Student: The target is the ubiquinol-cytochrome c reductase iron-sulfur subunit from the Nitrospinae/Tectomicrobia group.

Target sequence: MGEGRSEQEILLESRRKFLGQCLAVLGATALGGALYPVVQYLRPLEADKAARKVEVDLGEIPMGTAKTILYRGLPTLVINATEGVVAISAVCTHLGCIVKWQEERKMLFCPCHAARFALDGRVLGGPAPAPLEVHPVTVAGGKVMLGA

Starting nanobody, numbered sequentially: QVQLVESGGGSVQAGGSLRLSCAASGKTSSIKAMGWFRQAPGKEREGVAALSTRFKNTYYADSVKGRFTVSLDNAKNTVYLQMNSLKPEDTALYYCAAATKYGPNKLDEKDYDYWGQGTQVTVSA

Structure prediction before any mutation:
Amino acid sequence: MGEGRSEQEILLESRRKFLGQCLAVLGATALGGALYPVVQYLRPLEADKAARKVEVDLGEIPMGTAKTILYRGLPTLVINATEGVVAISAVCTHLGCIVKWQEERKMLFCPCHAARFALDGRVLGGPAPAPLEVHPVTVAGGKVMLGA
Amino acid sequence: QVQLVESGGGSVQAGGSLRLSCAASGKTSSIKAMGWFRQAPGKEREGVAALSTRFKNTYYADSVKGRFTVSLDNAKNTVYLQMNSLKPEDTALYYCAAATKYGPNKLDEKDYDYWGQGTQVTVSA
């Protein structure tokens, strides 16, 4: 090498080093930004056991009436009947329409295709192929607890 | 028409456990609920726990919730009361009862038609 480095070579090396540092920072930032939501999404649900228990105030459900709640992510009717409190799936076994409590007829009715169910979930008529699931409840202190 | 026989009473130290049994016989198909009641000396009889036979719902007095568990063996027509974490204030004569009609309060003794003779539970400090 009979010649020293030109001013252009020194400047190009400085630009390359600076750009490399900038790219490293941008890459680390982009990688961190991309990984953060993935890590947050993959974290397990800490409340799984707590979500398996649902409590309803019986004072909100006068005798003969019902209230629809979510139990394990599914619509569930809590019915205050003369026979006792009944927790029963509100998901019709025909095609999954939402079942309603008919106070005057004391039965459950699916409005989509007129499936009818007894208080114990038994099919009384219509196209439903299976009974509704009945969930046993625990009653204490004016509260109804599902999943206990 | 319905006969109830309790068993499983006895003495235990505080923090201990006992399991009471109540065997039903006779016209057992008429039973709508079975319950446990207790009477401590000098106190009125109170409802402790009950189970409906149709819906398998359970009912507990606040004083025993989380410590006592009521269950039913349909094959034997026998109801159980598992009593855990016993306290001296649980000392009482425990009665099994059966209801043949639906009632609004499963822990109200007025709704129960048939009664056993009782079994003593004593919890020492």

Tutor: All structures and binding changes here are computed predictions, not experimental observations.

Student: The first round mutates the nanobody with Y59S+Y102T+K106R. In CDR2, Y59 rests on target V139; in CDR3, Y102 meets target E83, and K106 grazes E83 and G84. What happens?

Tutor: Computed binding goes down. R106 reaches target M63 and hydrogen-bonds to N80 and the A81 backbone, but S59 only brushes V139, and both T102 and the nanobody's F55 lose E83. The lost aromatic packing may outweigh the gains.

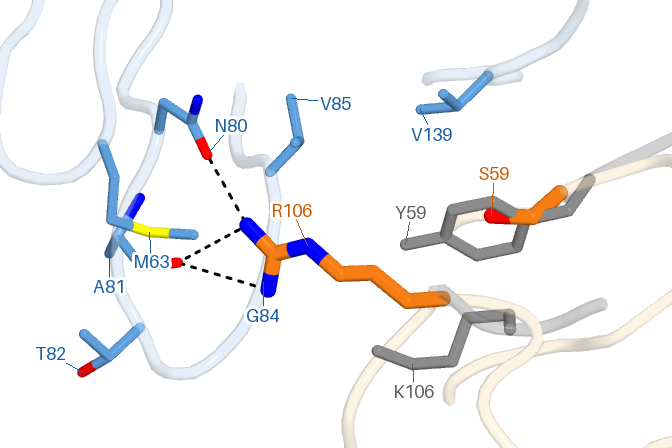
K106R and Y59S near target M63, N80, A81 and V139, with old side chains gray, new ones orange and target residues blue. Each close-up shows one of several predicted models, with close polar atoms joined by dashes; a bond that most other predictions lack is treated as absent in the text.

Student: What about Y59W, a larger ring against target V139?

Tutor: It is predicted to destabilize the complex considerably. W59 still lies on V139, so the contacts don't explain the drop.

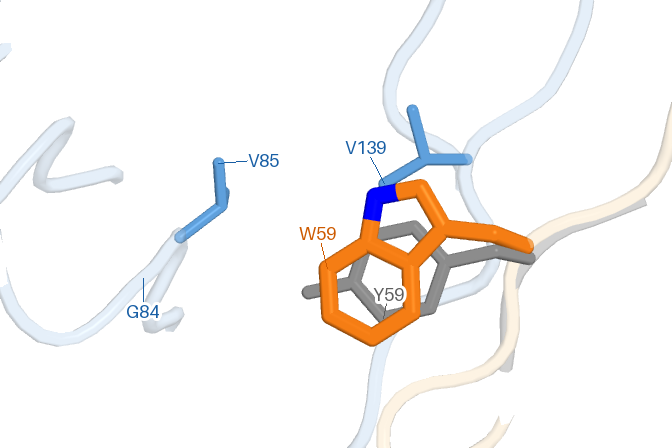
Y59W beside target G84, V85 and V139.

Student: Next is R54V+T58E in CDR2. R54 forms a salt bridge with target D120, near the like-charged R122. T58 pairs its backbone with target V137 and V139 and hydrogen-bonds to T138.

Tutor: This comes out far behind in the prediction, with no reliable binding position. Glutamate may suit that strand pairing poorly, but either mutation could be responsible.

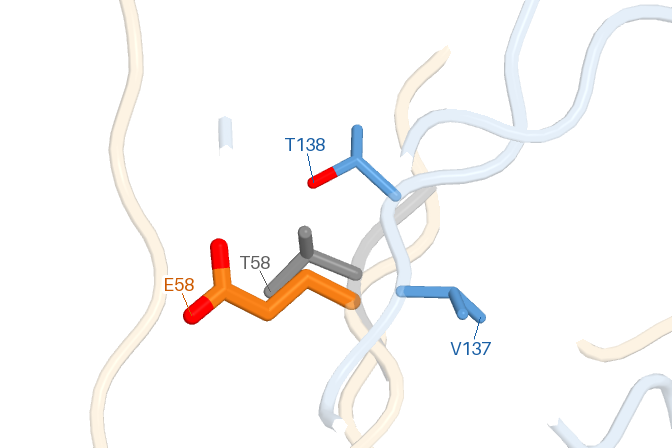
T58E beside target V137 and T138.

Student: And N57L+T58V+Y59R? N57 lies against target V137 and hydrogen-bonds to the V85 and V137 backbones, while T58 and Y59 hold the strand through V139.

Tutor: Expected affinity falls sharply, and the docking becomes uncertain. All three side chains change their hydrogen-bonding ability at once, so none can be singled out.

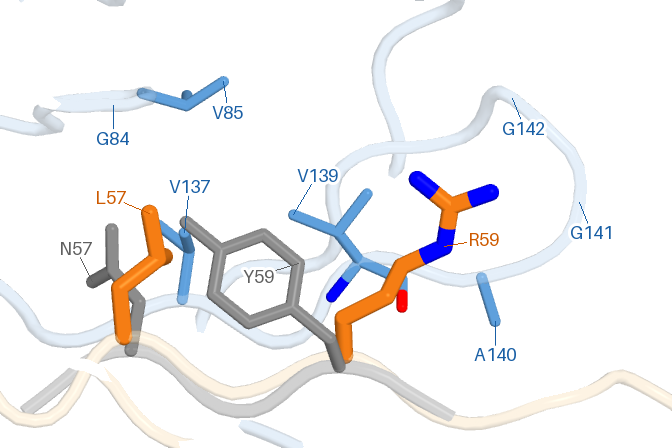
N57L and Y59R overlaid on the earlier design's pose, near target V85, V137 and V139.

Student: Does N57F alone suit that spot by target V85 and V137?

Tutor: Computed binding drops steeply, leaving no trustworthy placement. Phenylalanine may be too bulky so near the target backbone.

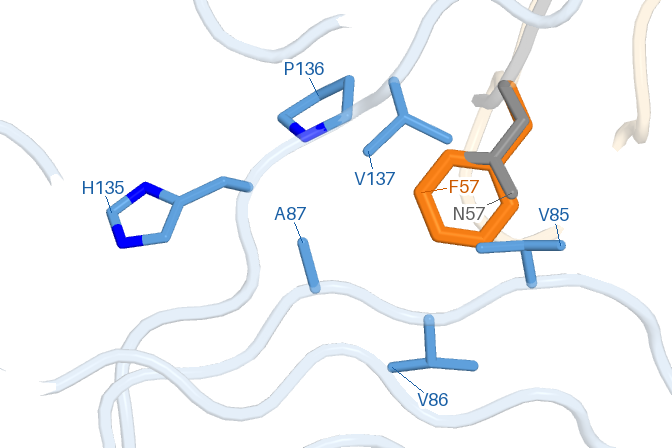
N57F overlaid on the earlier design's pose, near target V85, P136 and V137.

Student: How does K56R+Y59V fare? K56, in CDR2, leans on target P136, and Y59 on V139.

Tutor: The pair is expected to reduce affinity greatly, and its binding geometry is unclear. Arginine keeps the charge, so losing the ring is my suspect, though neither change is isolated.

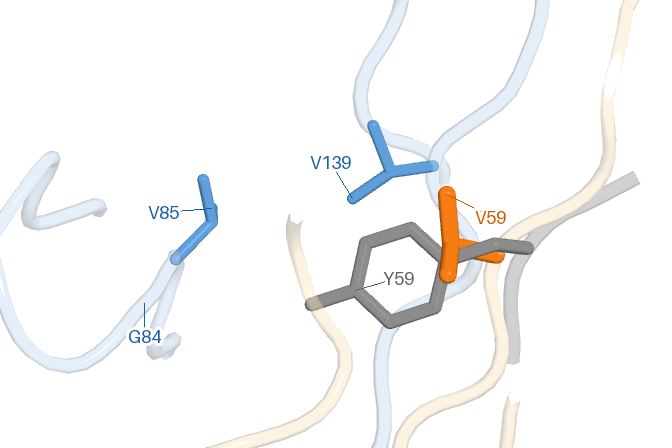
Y59V beside target G84, V85 and V139.

Student: Y59H offers target V139 a smaller ring. How does that compare?

Tutor: It comes out behind in the prediction, though less so than tryptophan. H59 still contacts V139; perhaps its more polar ring covers valine less well.

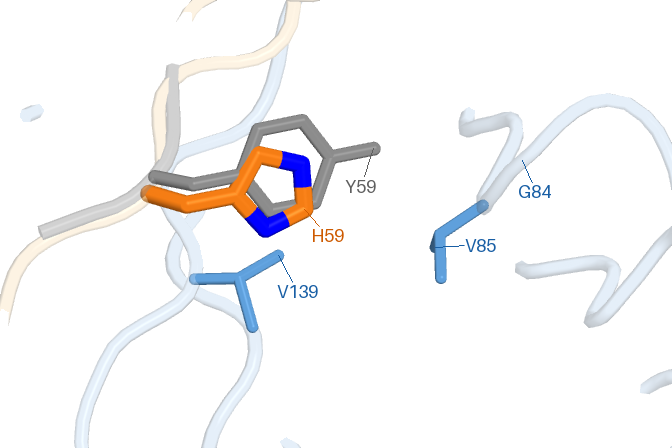
Y59H beside target G84, V85 and V139.

Student: What of F55V? This CDR2 phenylalanine nestles against target E83, V86, L119 and D120.

Tutor: It is predicted to destabilize the complex severely, with no dependable pose. Valine is probably too short to fill that partly hydrophobic patch.

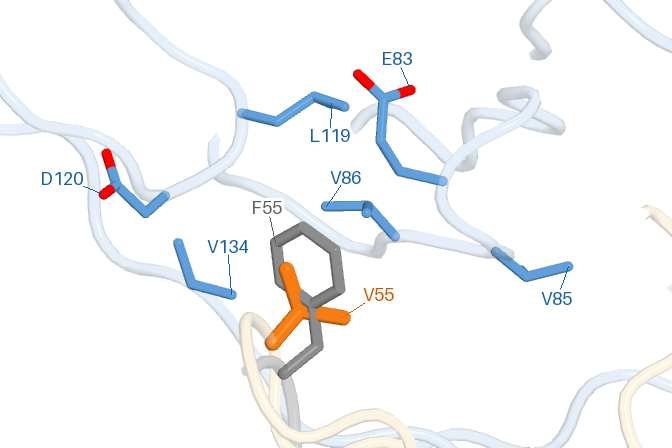
F55V among target E83, V86, L119 and D120.

Student: And Y59R by itself, replacing the ring on target V139?

Tutor: Computed binding goes far down, and the nanobody cannot be placed reliably. A flexible, charged chain seems a poor partner for valine. The starting design remains the current lead.

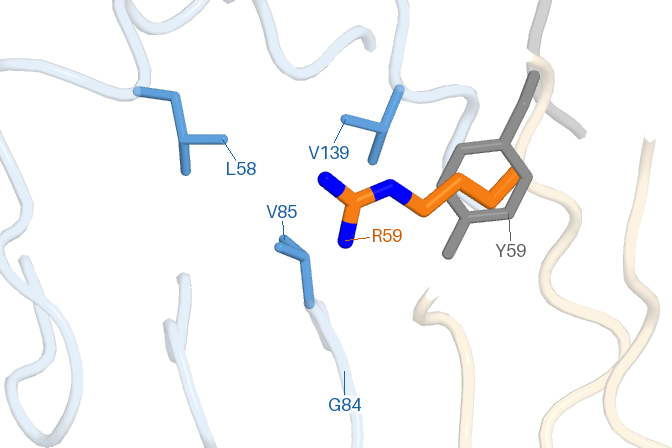
Y59R near target L58, G84, V85 and V139.

Student: N57A removes the amide that bonds to the backbone of target V85 and V137. What follows?

Tutor: It is expected to enhance affinity greatly and becomes the current lead. A57 only skims those valines, but its neighbors gain hydrogen bonds: K56 and T58 to the target V137 backbone, and Y59 to the V85 backbone. A small residue probably lets the loop settle closer, consistent with the phenylalanine result.

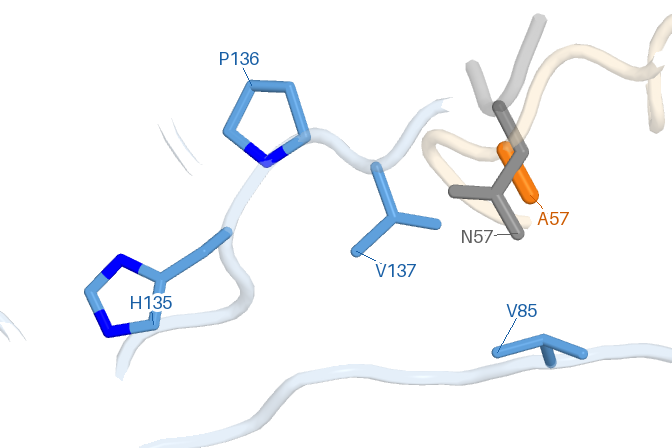
N57A beside target V85, P136 and V137.

Student: On that lead comes Y59F+Y102H+K106T. Y59 now engages target V85 and V139, Y102 meets E83, and K106 brushes T82 through G84.

Tutor: The trio comes out behind in the prediction. F59 keeps V139 but lacks the hydroxyl to bond with V85, and H102 and T106 make no lasting contact. The nanobody's N105 gains bonds to the target A81 and G84 backbones, apparently too little compensation.

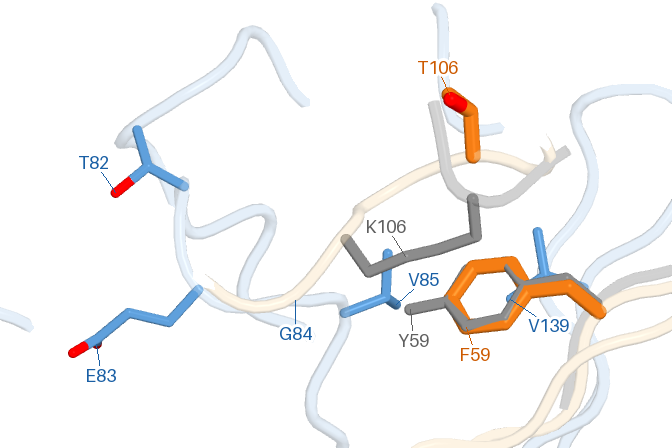
Y59F and K106T near target T82, E83, G84, V85 and V139.

Student: What about G103Q, where CDR3 grazes target T82?

Tutor: Computed binding is essentially unchanged, so the lead keeps glycine. Q103 touches T82 just as lightly, suggesting this side chain contributes little.

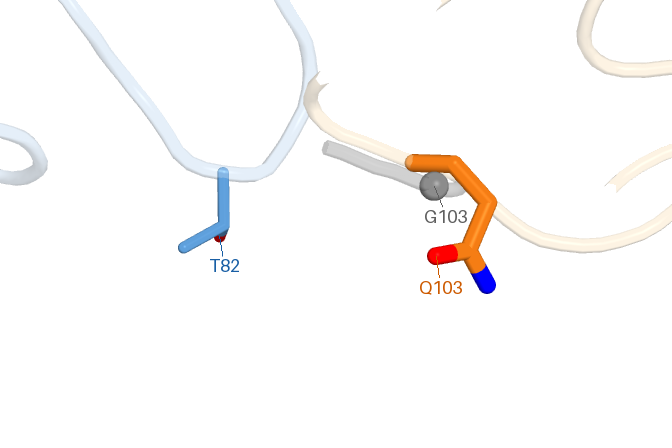
G103Q beside target T82.

Student: Then A57M+Y59L? A57 skims target V85 and V137, while Y59 bonds to V85 and covers V139.

Tutor: Predicted affinity plunges, and no clear pose emerges. Methionine restores bulk and leucine removes both ring and hydroxyl; either could be the cause.

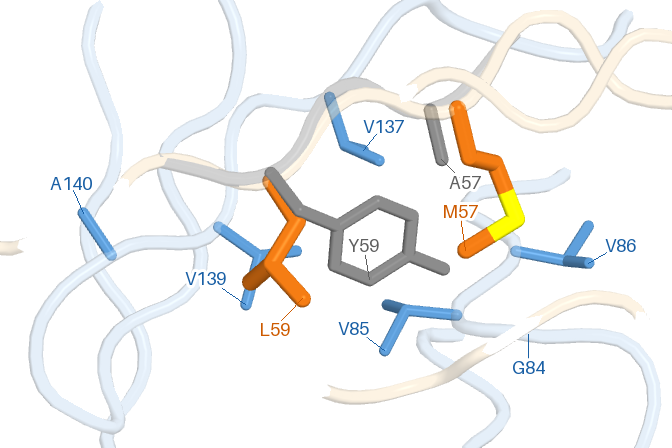
A57M and Y59L overlaid on the earlier design's pose, near target V85, V137 and V139.

Student: How about S52L+F55L in CDR2? S52 has no regular partner, and F55 sits on target E83, V86, L119 and D120.

Tutor: Together they are predicted to stabilize the complex, making this the current lead. L55 keeps all four contacts, and L52 brushes target E83 and G84. Leucine plausibly has the reach valine lacks, though credit cannot be divided. The nanobody's R54 loses both its salt bridge to target D120 and its proximity to R122, so that bridge looks dispensable.

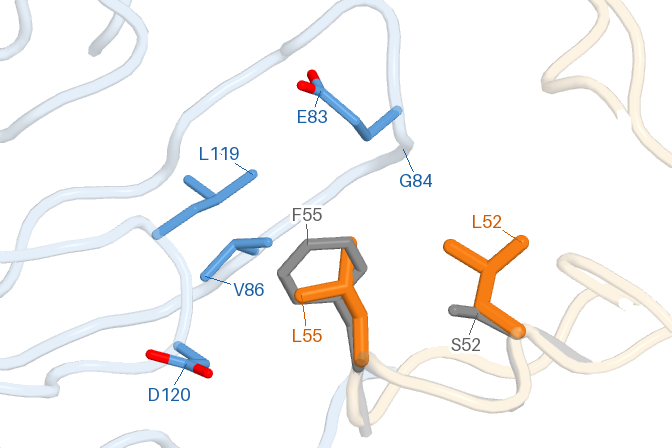
F55L and S52L near target E83, G84, V86, L119 and D120.

Student: Next is R54K+K56P+P104R. R54 and CDR3's P104 have no steady partners; K56 lies on target V134 and P136 and pairs its backbone with V137.

Tutor: Computed binding goes up, and all three join the current lead. P56 preserves the lysine's contacts, K54 lightly touches target D120, and R104 grazes M63, while L55 loses E83. Proline may stiffen the loop in its bound shape, but the contacts alone don't account for the gain.

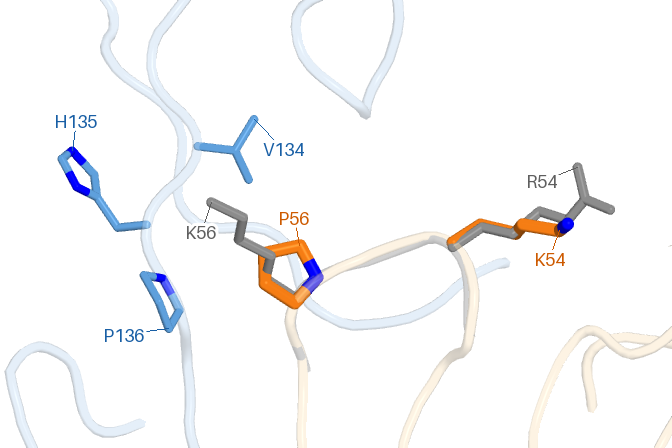
K56P and R54K, shown with target V134, H135 and P136.

Student: And T58S+Y59A+R104P? T58 bonds along target V137 to V139, Y59 holds V85 and V139, and R104 grazes M63.

Tutor: This comes out far behind in the prediction, without a credible docking position. Trimming two central side chains probably matters more than restoring a proline that earlier leads tolerate.

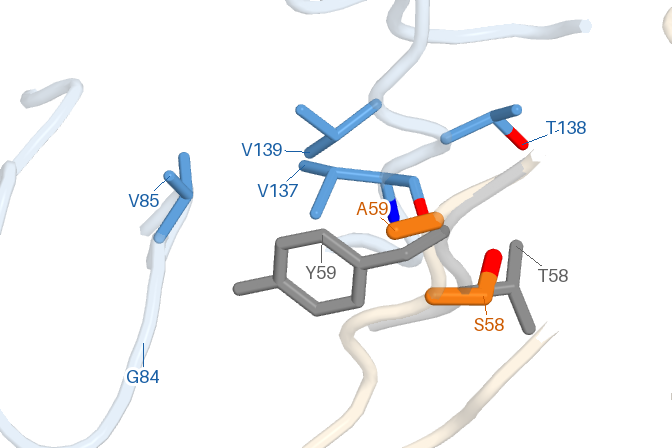
T58S and Y59A overlaid on the earlier design's pose, near target V85, V137, T138 and V139.

Student: Which design is best overall?

Tutor: The one carrying S52L+R54K+F55L+K56P+N57A+P104R. It comes out far ahead of the start in the prediction, with a confidently modelled interface.

Its sequence: QVQLVESGGGSVQAGGSLRLSCAASGKTSSIKAMGWFRQAPGKEREGVAALLTKLPATYYADSVKGRFTVSLDNAKNTVYLQMNSLKPEDTALYYCAAATKYGRNKLDEKDYDYWGQGTQVTVSA

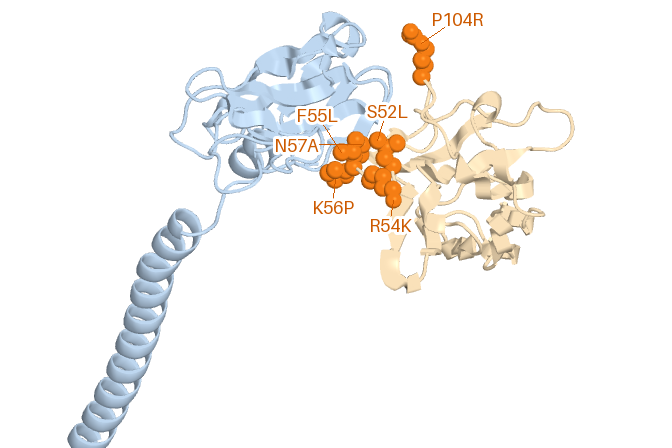
The whole final complex, with the target pale blue, the nanobody pale orange and side chains that differ from the start as orange spheres.

Student: What does this target want from a binder?

Tutor: The predictions favor backbone pairing along target V137 to V139, supplied by the nanobody's P56, T58 and framework Y60. Framework D62 and K65 extend the contact to target G141 and A140, while Y102 and K106 in CDR3 engage the loop at T82 and E83.

Among nanobody side chains, they favor a small one at 57 and leucine or phenylalanine at 55, against target V86 and L119. Tyrosine at 59 suits both the V139 side chain and the V85 backbone, and every variant replacing it comes out behind. Threonine at 58, bonded to target T138, seems worth keeping, though it is never changed alone. The predictions argue against bulk at 57, shortening 55 to valine, and trading tyrosine at 59 for another ring or a charge.